Interviewer: The target is the probable endolytic peptidoglycan transglycosylase RlpA from a Marinimicrobia bacterium.

Target sequence: MVYKGISSYYGPKFHGKLTANGEIFDMYGVTAAHKEFPFNTVTRVTNENNGKSLIIRINDRGPYVGDRILDCSFGAAKKLGFVSEGTAPVKIEILEWGDGEYMHHD

Starting minibinder: MSEPEKFVKELFRQLVDRYIEDKGLDSFDEKELYKALRKDIKRLKKYLKKKFKKKGKDPSDEYLDKLLKKLFKEAVKEIKEEYLSQ

Designer: All the structures and binding outcomes here come from computation, with none measured in a lab.

Interviewer: The first trial makes Pro4Ala, Gln14Glu and Lys23Ala in the binder's first helix. What happens?

Designer: It ranks better and becomes the parent. Ala4 now grazes target His104, and Glu14 lies against target Lys17 and Leu18, as the glutamine did. Lys23 only brushed target Tyr64, whereas Ala23 settles against target Val65, as does binder Tyr19. Alanine suits a helix, and an acid may suit the nearby lysine, but no single swap can take the credit.

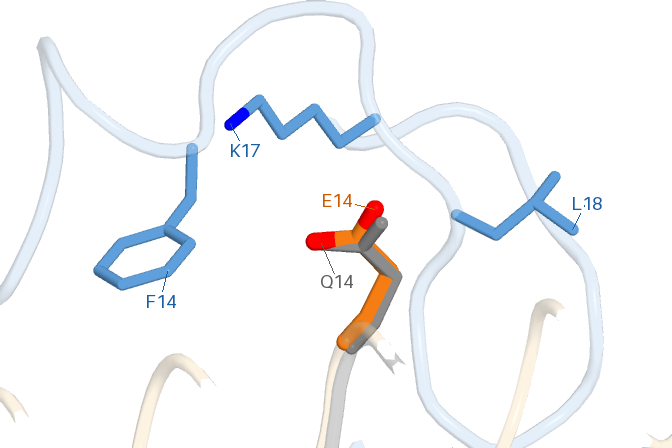
Gln14Glu beside target Phe14, Lys17 and Leu18, with the old side chain gray, the new one orange and target residues blue. In every panel, a dashed line is a polar contact in that particular model; the text goes by what most predictions agree on, which may be fewer bonds.

Interviewer: What about Glu14Ser alone?

Designer: The ranking holds about level, so Glu14 stays. Serine trades the contacts with target Lys17 and Leu18 for a hydrogen bond to the Leu18 backbone, and binder Phe7 loses touch with that leucine. The new bond may offset the lost packing.

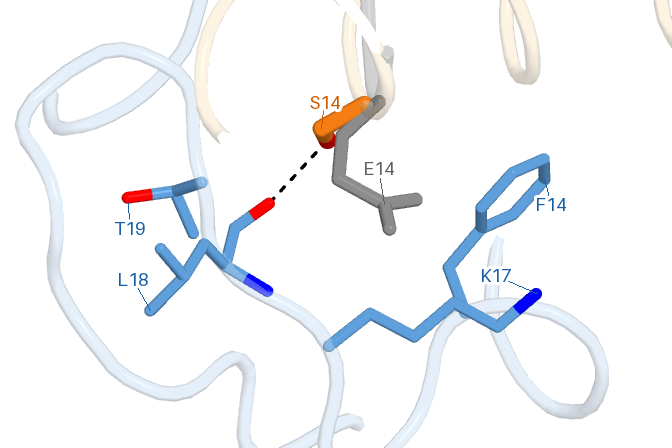
Glu14Ser with target Phe14, Lys17, Leu18 and Thr19.

Interviewer: And Glu3Tyr, Asp17Glu and Arg18Glu?

Designer: That ranks far worse, with no reliable placement on the target. Glu3 was only a fringe contact, but Asp17 formed salt bridges with target Lys13 and Lys17. Arg18 lay against target Tyr10 and Phe14, paired with Asp60 and Asp71, and hydrogen-bonded to the Arg61 backbone. I suspect its charge reversal most, since that would set an acid among acids.

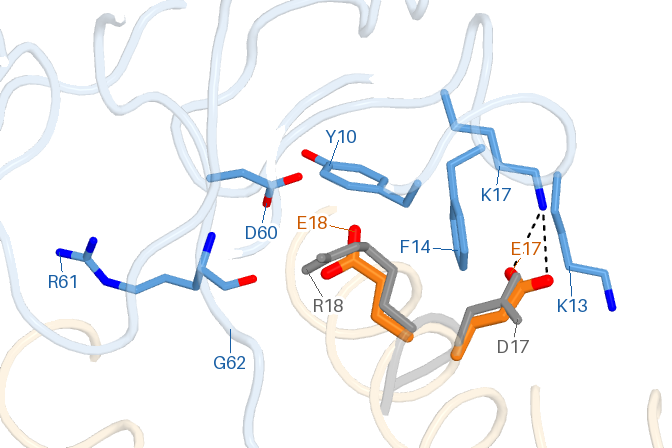
Arg18Glu and Asp17Glu with target Tyr10, Lys13, Phe14, Lys17, Asp60 and Arg61.

Interviewer: How do Phe7Tyr, Leu15His and, in the second helix, Tyr47Leu fare?

Designer: They rank about even with the parent and are dropped. Tyr7 keeps target Leu18 and Gly22 and hydrogen-bonds to the Met103 backbone, but gives up packing with Tyr102 and His104. His15 retains target Ala20 and Arg61 and adds a hydrogen bond to Tyr64. Leu47 loses the bond to target His104 and meets Tyr102 instead. Gains and losses may cancel.

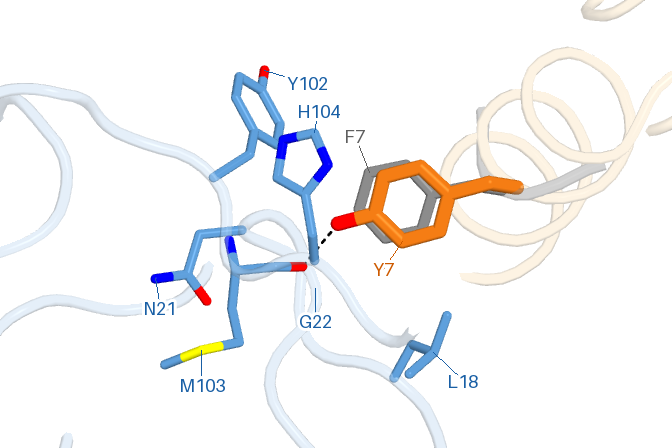
Phe7Tyr with target Leu18, Gly22, Tyr102, Met103 and His104.

Interviewer: What comes of Leu11Phe, Leu33Val and Leu44Gln?

Designer: The design ranks far worse. Leu11 nestled among target Leu18, Ala20 and Tyr102, and Leu33 reached Tyr64, but neither replacement holds a lasting contact. Gln44 leaves target Tyr102 for a hydrogen bond to His104, and binder residues 7, 10 and 14 also lose contacts. Perhaps phenylalanine is too bulky, valine too short or glutamine too polar for these hydrophobic sites.

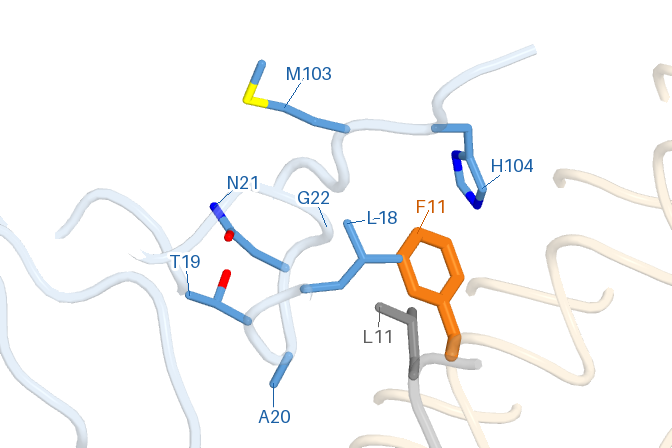
Leu11Phe with target Leu18, Ala20, Gly22 and His104.

Interviewer: Suppose the swaps are Asp17Ser, Glu21Met and Asp40Glu?

Designer: The ranking hardly moves, and the parent stands. Ser17 and Met21 still touch target Phe14, but their predecessors' salt bridges to the target's lysines are gone. Glu40 preserves the salt bridge to target Arg61 and hydrogen-bonds to Tyr102. The lysine pairings therefore look dispensable in this combination, although new contacts, such as binder Tyr47 with target Tyr102, could be compensating.

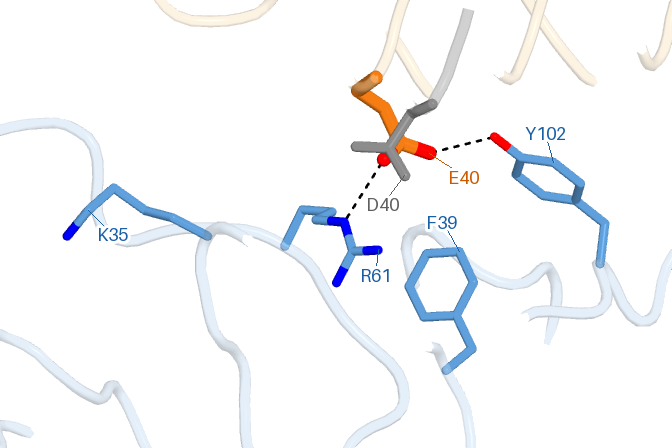
Asp40Glu with target Lys35, Phe39, Arg61 and Tyr102.

Interviewer: Where do Phe7Ser, Glu10Trp and Asp22Gln lead?

Designer: To a design that ranks far worse and has no trustworthy docked structure. Phe7 spanned target Leu18, Gly22 and the stretch from Tyr102 to His104, which serine is too small to cover. Glu10 touched target Leu18, and Asp22 had a salt bridge to Arg68 that neutral glutamine cannot make. Any of these changes could contribute.

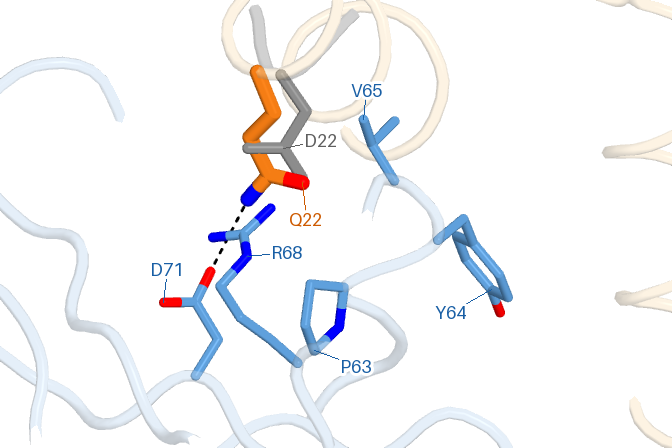
Asp22Gln with target Pro63, Tyr64, Val65, Arg68 and Asp71.

Interviewer: What does Leu15Ile do by itself?

Designer: It ranks better, giving a new parent. Both side chains sit against target Ala20 and Arg61, so the contacts don't explain the gain. Isoleucine branches closer to the backbone and may fit that space more snugly.

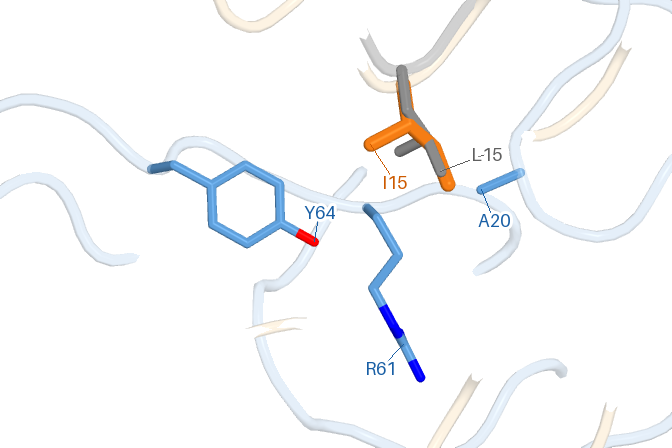
Leu15Ile with target Ala20, Arg61 and Tyr64.

Interviewer: And Glu10Arg?

Designer: It ranks much like the parent, so it isn't kept. Arginine rests on target Leu18 as glutamate did, suggesting that this contact depends on the side chain's carbon stretch more than its charge. Elsewhere, binder Asp22 no longer sits close to the like charge of target Asp71, with no evident benefit.

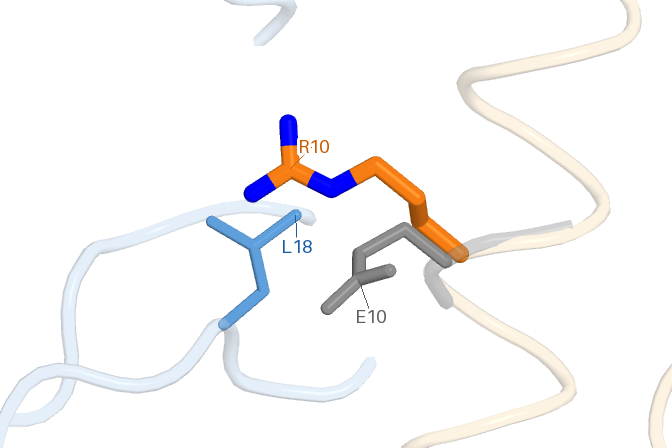
Glu10Arg beside target Leu18.

Interviewer: How about Asp17Glu, Tyr19Phe and Asp40Leu?

Designer: Far worse is how they rank, and the binder's position becomes uncertain. Asp17 paired with the target's lysines, and Tyr19 covered target Tyr64 and Val65. Asp40 had a salt bridge to target Arg61 and a backbone hydrogen bond with Tyr102. Leucine there removes the arginine's charged partner, a plausible cause. However, Asp17Glu has now appeared twice in designs that rank far worse, so I can't assume it is harmless.

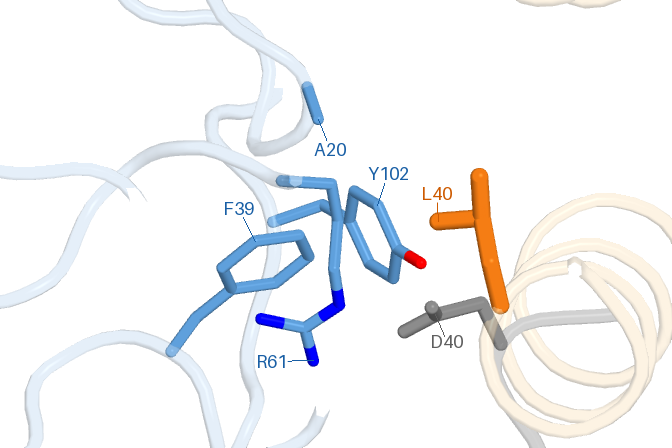
Asp40Leu with target Ala20, Phe39, Arg61 and Tyr102.

Interviewer: What follows from Glu14Ile, Ile15Leu and Asp17Phe?

Designer: This trial ranks worse. Positions 14 and 15 keep their target neighbors, while Phe17 touches target Phe14 and Lys17 without the old salt bridges. Binder Phe7 and Leu11 also slip off target Leu18. Undoing the helpful isoleucine at 15 probably costs something. Since the Ser17 design held level, lost salt bridges alone are a weak explanation.

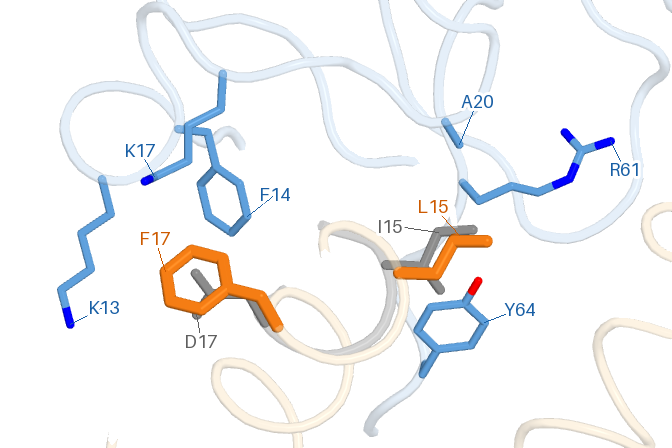
Asp17Phe and Ile15Leu with target Lys13, Phe14, Lys17, Ala20 and Arg61.

Interviewer: What if Glu10Arg comes with Pro59Ile and Val76Ala?

Designer: Together they rank better, and all three enter the parent. Arg10 again lies on target Leu18, while position 59, in a loop, and position 76, in the third helix, have no lasting target contact before or after. Arg10 alone made little difference, so the other swaps seem to matter, perhaps through the binder's own fold. The contacts don't account for it.

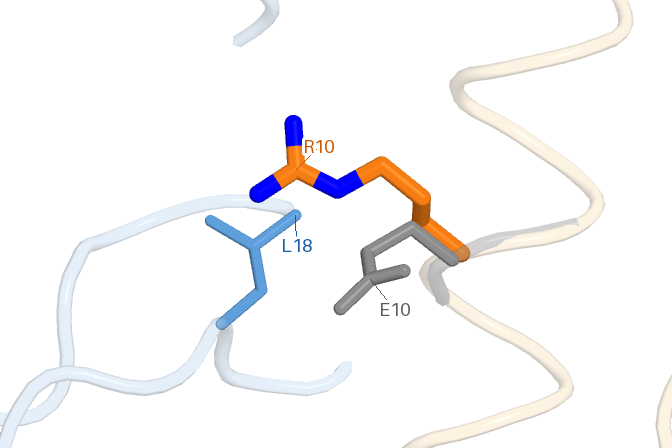
Glu10Arg shown with target Leu18.

Interviewer: How does the design respond to Phe7Leu, Leu11Met and Ala36Leu?

Designer: It ranks worse. Leu7 merely skims target Met103, where the ring also reached Gly22, Tyr102 and His104. Met11 keeps target Ala20 and Tyr102 and adds Phe39, and Leu36 stays against Tyr64. Binder Asp40 and Tyr47 lose their hydrogen bonds to target Tyr102 and His104. The added packing apparently can't make up for a looser hold on that end of the target.

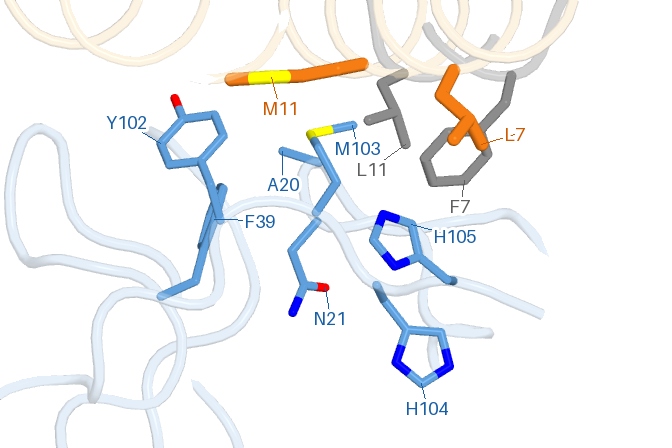
Leu11Met and Phe7Leu with target Ala20, Phe39, Tyr102, Met103 and His104.

Interviewer: And with Ala4Val, Phe7Met and Glu21Asp?

Designer: That also ranks worse. Val4 loses the faint contact with target His104, Met7 retains only Met103, and binder Tyr47 again loses its bond to His104. Asp21 keeps glutamate's contacts, including the salt bridge to target Lys13. This points toward position 7 needing an aromatic ring, though no trial changes it alone.

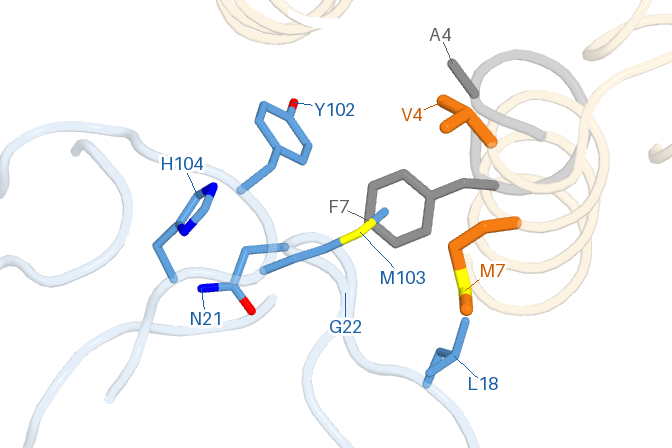
Phe7Met and Ala4Val with target Leu18, Gly22, Tyr102, Met103 and His104.

Interviewer: What is the effect of Arg13Lys, Lys55Glu and Ala75Gly?

Designer: The ranking is essentially unchanged, so the parent remains. These positions, one in each binder helix, make no sustained contact with the target in either form, which may be why the swaps are tolerated.

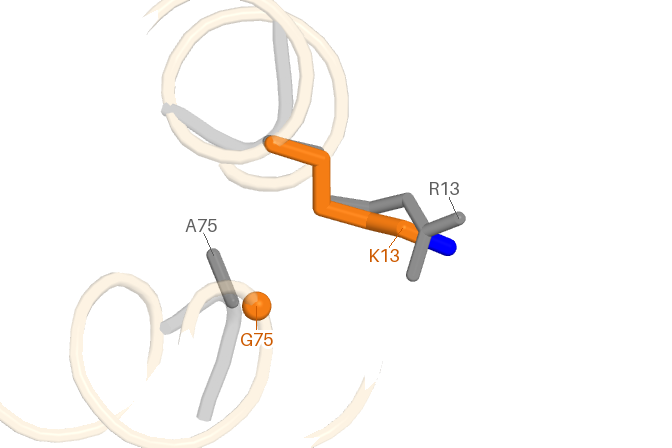
Arg13Lys and Ala75Gly, with no target residue near enough to draw.

Interviewer: What about Arg10Gln, Arg18Glu and Leu44Glu?

Designer: They rank far worse, leaving no dependable model of the complex. Arg10 touched target Leu18, and Leu44 gave target Tyr102 a hydrophobic partner that glutamate would imitate poorly. Glu18 again puts a negative charge where arginine paired with target Asp60 and Asp71. Both trials with that reversal lose the binding pose, although each includes other swaps.

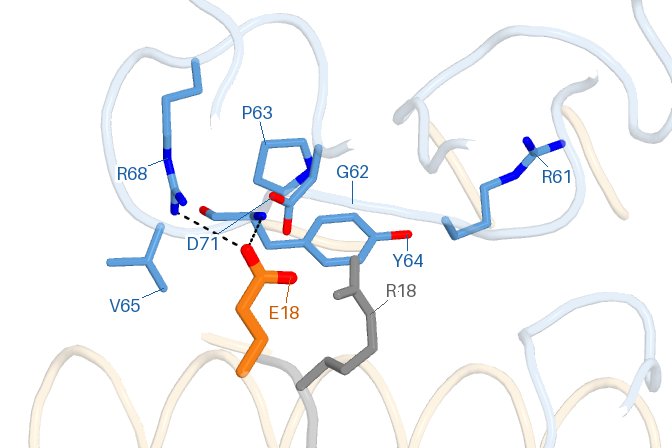
Arg18Glu with target Arg61, Tyr64, Arg68 and Asp71.

Interviewer: Which design is best overall?

Designer: The parent carrying Pro4Ala, Glu10Arg, Gln14Glu, Leu15Ile, Lys23Ala, Pro59Ile and Val76Ala. It ranks far better than the start, and its interface is predicted with confidence.

Final sequence: MSEAEKFVKRLFREIVDRYIEDAGLDSFDEKELYKALRKDIKRLKKYLKKKFKKKGKDISDEYLDKLLKKLFKEAAKEIKEEYLSQ

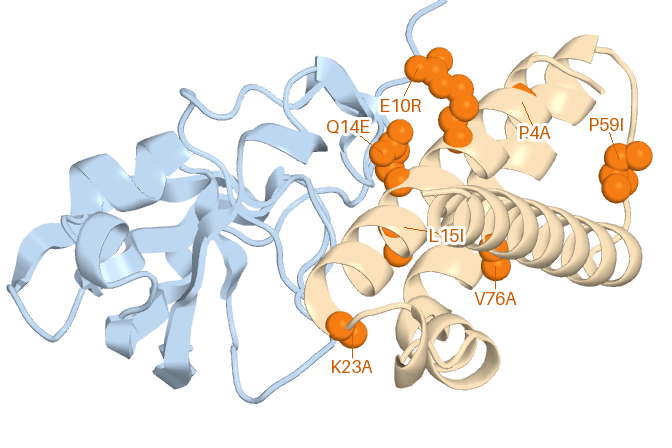
The final complex, with the target pale blue, the binder pale orange and side chains that differ from the start as orange spheres.

Interviewer: So what does this target want from a binder?

Designer: The predictions favor an interface carried by the first two helices. They keep arginine at binder position 18, facing target Asp60 and Asp71, and an acid at 40, facing target Arg61. Around target Tyr102 and His104, they favor an aromatic ring at 7, with leucines at 11 and 44. Isoleucine at 15, beside target Ala20, is the one improvement shown in isolation. Binder Tyr19, Ala23 and Leu33 cover the target's Tyr64 and Val65 patch, with Asp22 pairing with target Arg68 nearby.

Positions 10 and 14 look more permissive, and the acids at 17 and 21 can be replaced in at least one combination. The predictions argue against reversing the charge at 18, losing the ring at 7, making 40 hydrophobic or making 44 polar. Those warnings are inferences, because each such swap comes with others.